The target is an HMA (heavy-metal-associated) domain-containing protein, and the sequence used here may represent a single domain of it. The site is a largely helical surface with an adjoining strand near the C-terminus, and the binder is a 123-residue nanobody.

Target sequence: MSTHRFKTNIKCGGCISTVTPILDKTPGIYNWEVDTNTPDKVLTVEGDASSEAIILAVELAGYTAVEIDA

Starting nanobody sequence: QVQLVESGGGLVQAGGSLRLSCAASGRTDRISATAWFRQAPGKEREFVAAVYSDGFLLYADSVKGRFTISRDNAKNTVFLQMNSLKPEDTAVYYCAALEPIRVRGHLAAITYWGQGTQVTVSS

Modelled complex:
Amino acid sequence: MSTHRFKTNIKCGGCISTVTPILDKTPGIYNWEVDTNTPDKVLTVEGDASSEAIILAVELAGYTAVEIDA
Amino acid sequence: QVQLVESGGGLVQAGGSLRLSCAASGRTDRISATAWFRQAPGKEREFVAAVYSDGFLLYADSVKGRFTISRDNAKNTVFLQMNSLKPEDTAVYYCAALEPIRVRGHLAAITYWGQGTQVTVSS
């Protein structure tokens, strides 16, 4: 069980609705949350998924992610 | 370093079918996912379907059951079979390929885009 944080461009509730089905289907993601009230729009993910898998899921939804805790 | 070329777009009547192709060339061994997006005039680009390198498939709800994404394992080519087309499917369809990278220790991705292919569905 790990926590990973990513800088993203997920700006609003509609953007969250777009990423939700993809993140929810990504194996190993147990919990996730996006803080859209900050400039970095930080996505926090808890689970066993690799940072690579999470970044790909965000990118497939049409947004970008860069891992903060490299 | 990766080039994507879409083909197969065109004009079709509602209820018809089209098959789009996305051919990749260059350094494709690092591509971890390939996806289709579409953008209608005056709208934001939206996700359509994706295939991961491990074979996992994902579809937008608006196309689920009508569109099928597939990949030719011997090729760097991904297909989108579009059945039961509706006027609402009219858009430019873009292929995208995703390559994970590490920049100064931080994991990110590069997205490569094709030029797009027009799909027009008339009623």

All structures and binding outcomes described here are computed predictions, not measurements. Residues are numbered sequentially along each chain, without an antibody numbering scheme. Each variant is made from, and compared with, the parent sequence, meaning the best design up to that point. Mutations are always in the binder.

In the starting model, the nanobody's framework and CDR2 lie against target Ile22, Lys25 and Leu60. CDR3 runs across the helical surface from Ser51 to Leu60 and along the strand at Val66 and Glu67.

Mutating Pro100 to Arg and Arg102 to Lys in CDR3 appears strongly detrimental to predicted binding. In the parent, Pro100 packs against target Glu52 and Arg102 forms a salt bridge with target Glu67. The variant cannot be placed on the target with confidence, although both new side chains complement these glutamates in charge. Loss of the proline's rigidity or of the arginine's reach could be responsible.

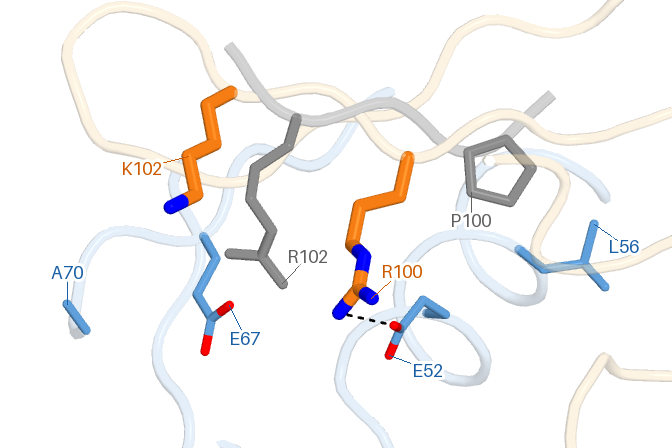
Pro100 to Arg and Arg102 to Lys near target Glu52, Leu56, Glu67 and Ala70, with old side chains in gray, new ones in orange and target residues in blue. The close-ups each come from a single predicted structure, whose polar contacts are dashed; only those that persist from model to model count as bonds in the text.

In terms of predicted binding, Leu98 to Ser makes the binder far inferior to the parent sequence. This CDR3 leucine rests on target Leu56, Glu59 and Leu60, and no reliable complex emerges without it. A small polar serine probably leaves this mostly nonpolar patch uncovered.

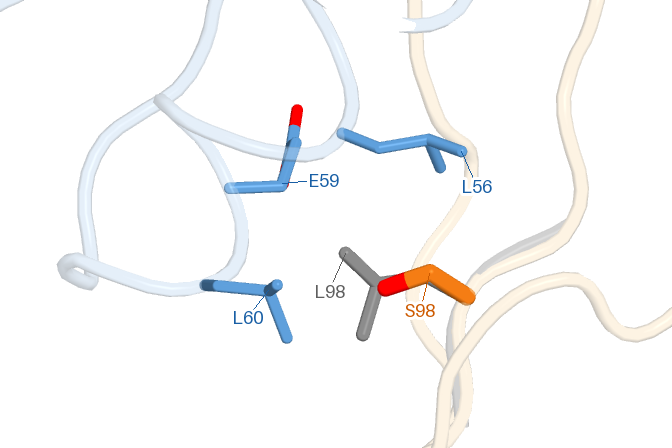
Leu98 to Ser, overlaid on the parent's pose, with target Leu56, Glu59 and Leu60.

If Tyr52 in CDR2 is mutated to Gln, the binder is expected to bind the target less well. The tyrosine packs against target Leu60, whereas the variant's position on the target is uncertain. A flexible amide is plausibly a poorer partner for leucine than an aromatic ring.

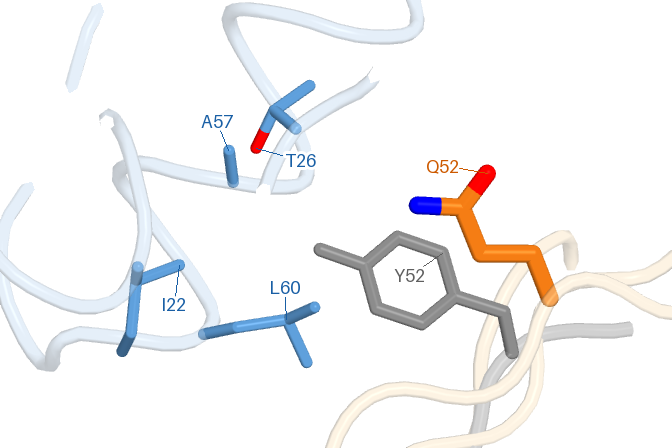
Tyr52 to Gln, with target Ile22, Thr26, Ala57 and Leu60.

Combining Tyr52 to Phe with Leu98 to Gly appears highly detrimental to modelled binding. Both original residues touch target Leu60, and the variant has no dependable binding geometry. Glycine removes the side chain that also covers target Leu56 and Glu59, which could suffice given the serine result, but this variant does not separate the two mutations.

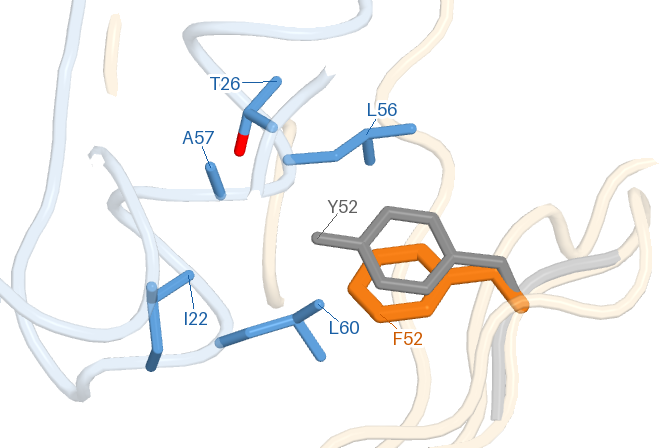
Tyr52 to Phe in the double variant, overlaid on the parent's pose, with target Ile22, Thr26, Leu56, Ala57 and Leu60.

For target binding, Ala50 to Trp together with Arg102 to Tyr is predicted to leave the binder much inferior to the parent sequence. Ala50 in CDR2 sits against target Leu60, where tryptophan may be too large, and tyrosine cannot reproduce the salt bridge to target Glu67. Either could explain why no convincing complex is obtained.

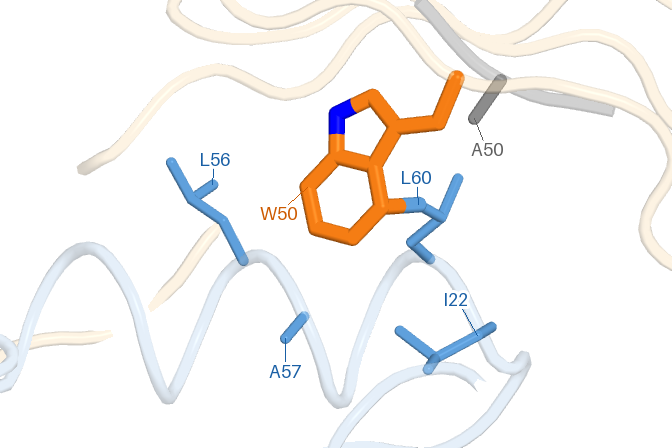
Ala50 to Trp in the double variant, with target Ile22, Leu56, Ala57 and Leu60.

If Gly105 in CDR3 becomes Met, the binder is predicted to bind far worse. The glycine only grazes target Ala70, so its contacts do not explain why the variant's placement becomes unreliable. The loop may need a backbone conformation that glycine adopts most easily.

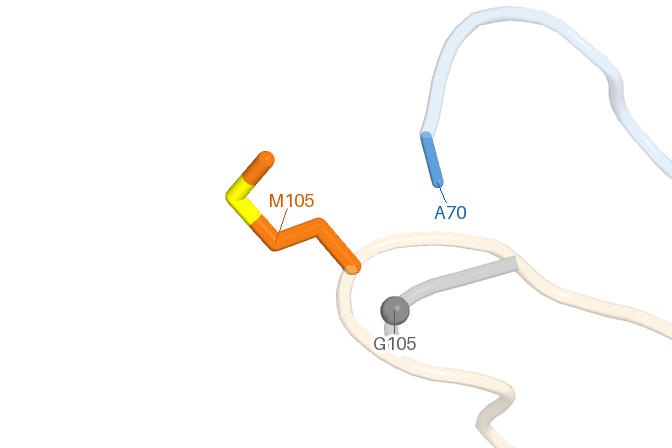
Gly105 to Met, overlaid on the parent's pose, with target Ala70.

Leu58 to Tyr in CDR2 appears very unfavorable for computed binding. The leucine lies against target Ile22 and Lys25, and the variant yields no well-defined complex. A longer, rigid ring with a polar tip may not fit the space that leucine occupies.

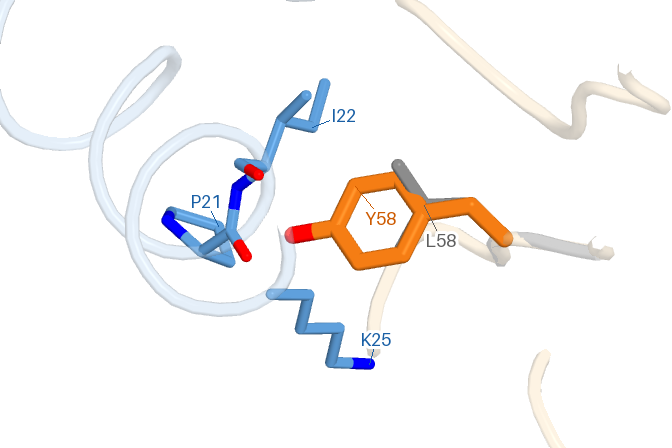
Leu58 to Tyr, overlaid on the parent's pose, with target Pro21, Ile22 and Lys25.

In terms of modelled binding, Leu98 to Tyr leaves the binder well below the parent sequence. No trustworthy arrangement replaces the leucine's packing on target Leu56, Glu59 and Leu60. Since both smaller and larger residues fare badly here, the position seems to call for a medium-sized aliphatic side chain.

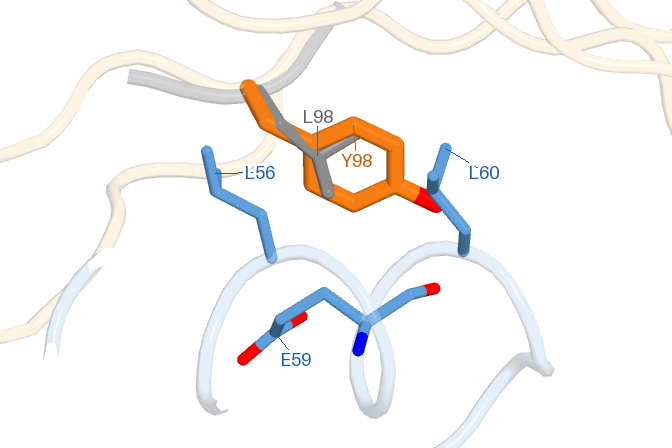
Leu98 to Tyr, overlaid on the parent's pose, with target Leu56, Glu59 and Leu60.

If Leu107 and Ala108 in CDR3 are both mutated to Pro, much weaker binding is expected. Leu107 packs on target Ser51, Glu52, Ile55 and Glu67 and makes a main-chain hydrogen bond with the backbone of Glu67, while Ala108 touches target Val66. Proline lacks an amide hydrogen and restricts the backbone, so the pair probably disrupts pairing with the target strand. The variant does not dock with confidence.

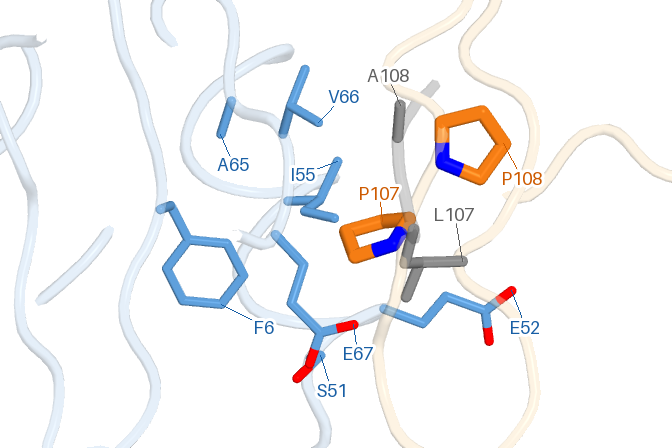
Leu107 to Pro and Ala108 to Pro, overlaid on the parent's pose, with target Phe6, Ser51, Glu52, Ile55, Ala65, Val66 and Glu67.

Ala33 to Val in CDR1 appears beneficial to predicted binding. Alanine makes no consistent contact with the target, whereas valine reaches target Leu56 and Leu60. Its additional methyl groups likely fill a small gap beside these leucines. This variant becomes the parent sequence.

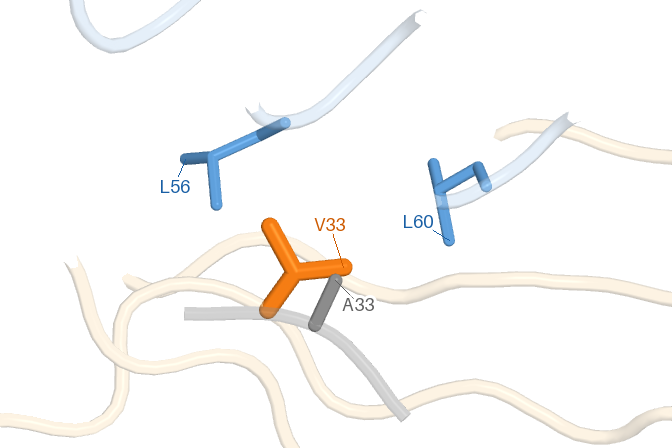
Ala33 to Val, with target Leu56 and Leu60.

With respect to binding, Pro100 to Ile together with Ile110 to Arg in CDR3 is predicted to make the binder superior to the parent sequence. Ile100 keeps the proline's contact with target Glu52 and extends to Ile55 and Leu56. Binder Ser32 exchanges a hydrogen bond to Glu52 for packing on Leu56, and binder Leu107 loses contact with Ser51 and Ile55. Residue 110 has no lasting target contact before or after. Wider nonpolar coverage by Ile100 is a plausible explanation, but neither mutation is tested alone. Both are carried forward.

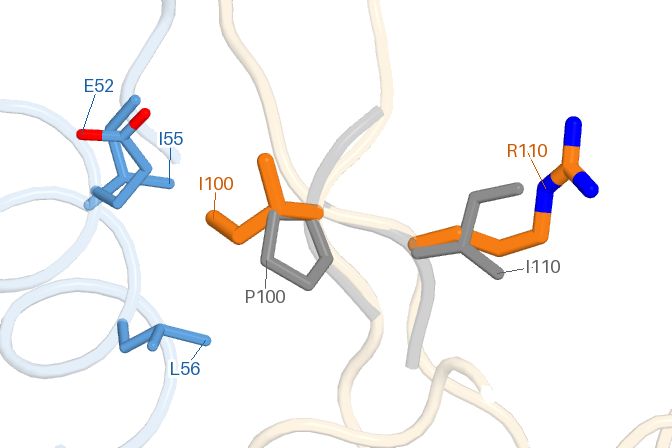
Pro100 to Ile and Ile110 to Arg, with target Glu52, Ile55 and Leu56.

If His106 in CDR3 is mutated to Arg, the binder is expected to bind about equally well. The histidine's hydrogen bond to the backbone of target Glu67 gives way to packing on target Val66, and the two may roughly offset each other. The parent retains His106.

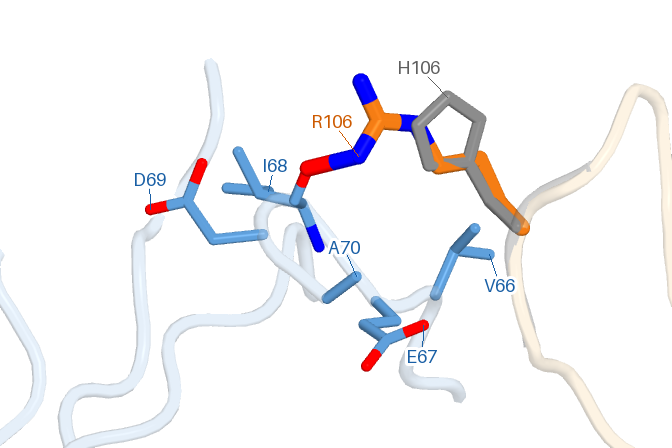
His106 to Arg, with target Val66, Glu67, Ile68, Asp69 and Ala70.

Val33 to Leu combined with Tyr52 to Phe appears detrimental to computed binding. Both positions contact target Leu56 and Leu60 before and after mutation, but binder Leu98 loses its contact with Leu60. The larger side chain at position 33 may crowd this shared surface. The parent is unchanged.

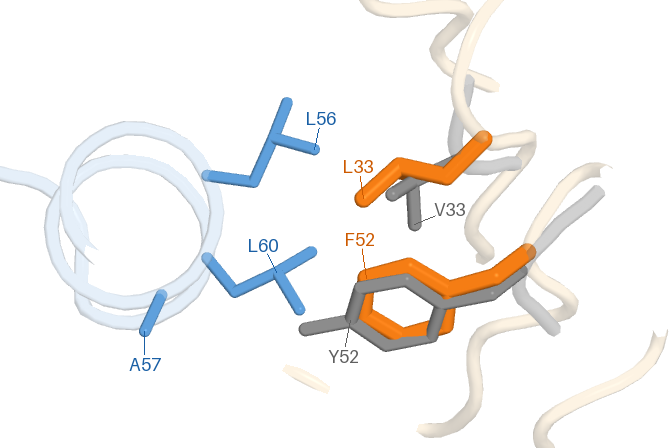
Val33 to Leu and Tyr52 to Phe, with target Leu56, Ala57 and Leu60.

In terms of predicted binding, Tyr52 to Phe alone makes the binder superior to the parent sequence. The ring still packs on target Leu56 and Leu60, so the contacts themselves do not explain the gain. Removing the hydroxyl may suit these nonpolar surroundings, consistent with the poorer result for glutamine. The comparison also implicates Leu33 in the preceding variant's decline. Phe52 joins the parent sequence.

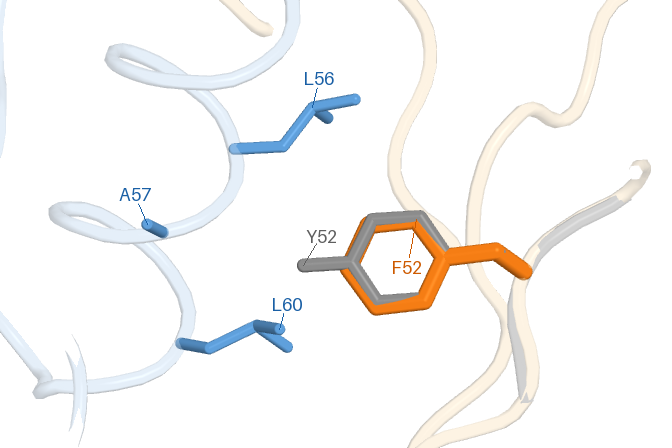
Tyr52 to Phe, with target Leu56, Ala57 and Leu60.

If Leu107 is mutated to Asn, the binder is predicted to bind much more weakly. The main-chain hydrogen bond with target Glu67 persists, but packing on target Glu52 and Glu67 is replaced by hydrogen bonds to Ser51 and Glu67. These polar contacts, which must compete with water, apparently do not compensate for leucine's fit.

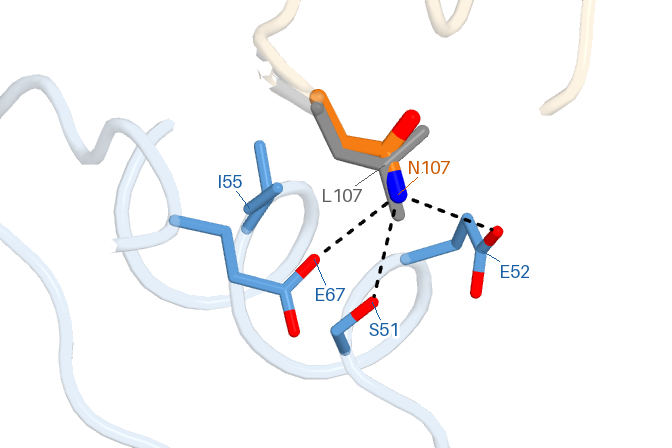
Leu107 to Asn, with target Ser51, Glu52, Ile55 and Glu67.

Tyr59 to Glu in CDR2 appears inconsequential for modelled binding. The tyrosine only brushes target Lys25, and the glutamate forms a backbone hydrogen bond to that residue, with no salt bridge. This side chain probably contributes little to the interface, and Tyr59 is retained.

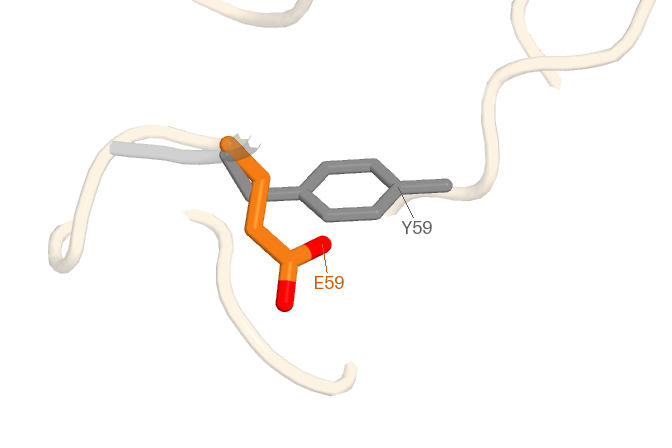
Tyr59 to Glu, with no target residue near enough to be drawn.

For target binding, Leu107 to Ile is computed to make the binder far inferior to the parent sequence. Isoleucine preserves the main-chain hydrogen bond and the contact with target Glu52, but packs on Ile55 in place of Glu67. Asparagine also loses the packing on Glu67, which suggests that leucine's particular shape matters and that hydrophobicity alone is insufficient. Leu107 is retained.

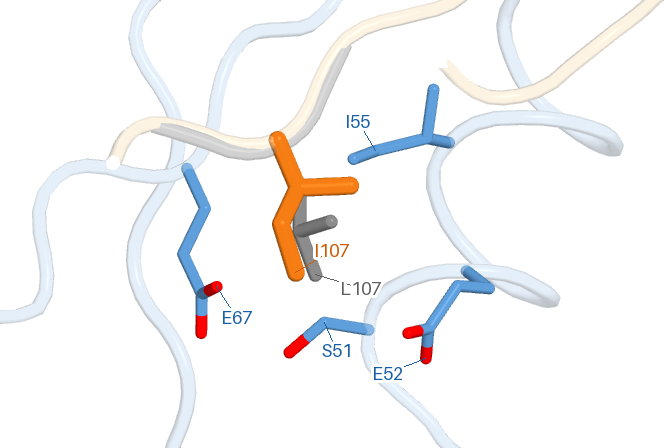
Leu107 to Ile, with target Ser51, Glu52, Ile55 and Glu67.

The best design overall carries Ala33 to Val, Tyr52 to Phe, Pro100 to Ile and Ile110 to Arg. It is predicted to bind far better than the starting nanobody, through a confidently modelled interface.

Final nanobody sequence: QVQLVESGGGLVQAGGSLRLSCAASGRTDRISVTAWFRQAPGKEREFVAAVFSDGFLLYADSVKGRFTISRDNAKNTVFLQMNSLKPEDTAVYYCAALEIIRVRGHLAARTYWGQGTQVTVSS

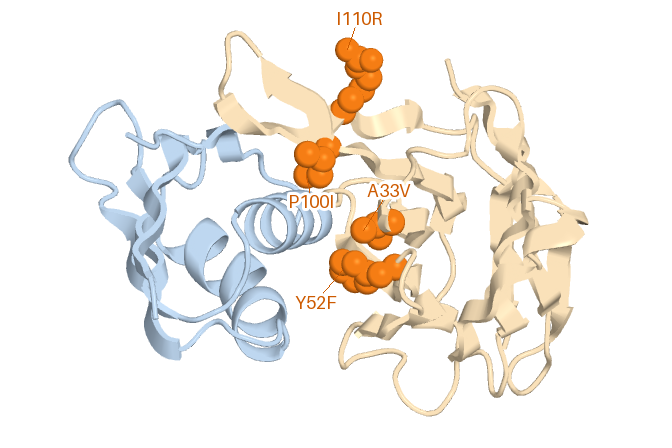
The final complex, with the target in pale blue, the binder in pale orange and side chains that differ from the start as orange spheres.

Taken together, the predictions favor close nonpolar packing around target Leu56 and Leu60. Binder Val33, Phe52 and Leu98 contact both leucines, while framework Phe37 and Phe47, together with Ala50, further enclose Leu60. The preferred side chains are valine over alanine or leucine at 33, an aromatic ring without a hydroxyl at 52, and leucine at 98. Ile100 extends the coverage to target Glu52 and Ile55, although its benefit is seen only alongside Arg110.

At the target strand, the models favor a CDR3 that pairs with the backbone of Glu67, with leucine at 107, Ala108 against Val66, and the nearby Gly105 preserved. On the other flank, Leu58 packs on target Lys25, which also forms a salt bridge with binder Asp61. Positions 59 and 106 tolerate the charged replacements tried. The predictions argue against polar substitutions at 52, 98 and 107, tyrosine at 58 or 98, isoleucine at 107, and consecutive prolines in the segment that pairs with the strand.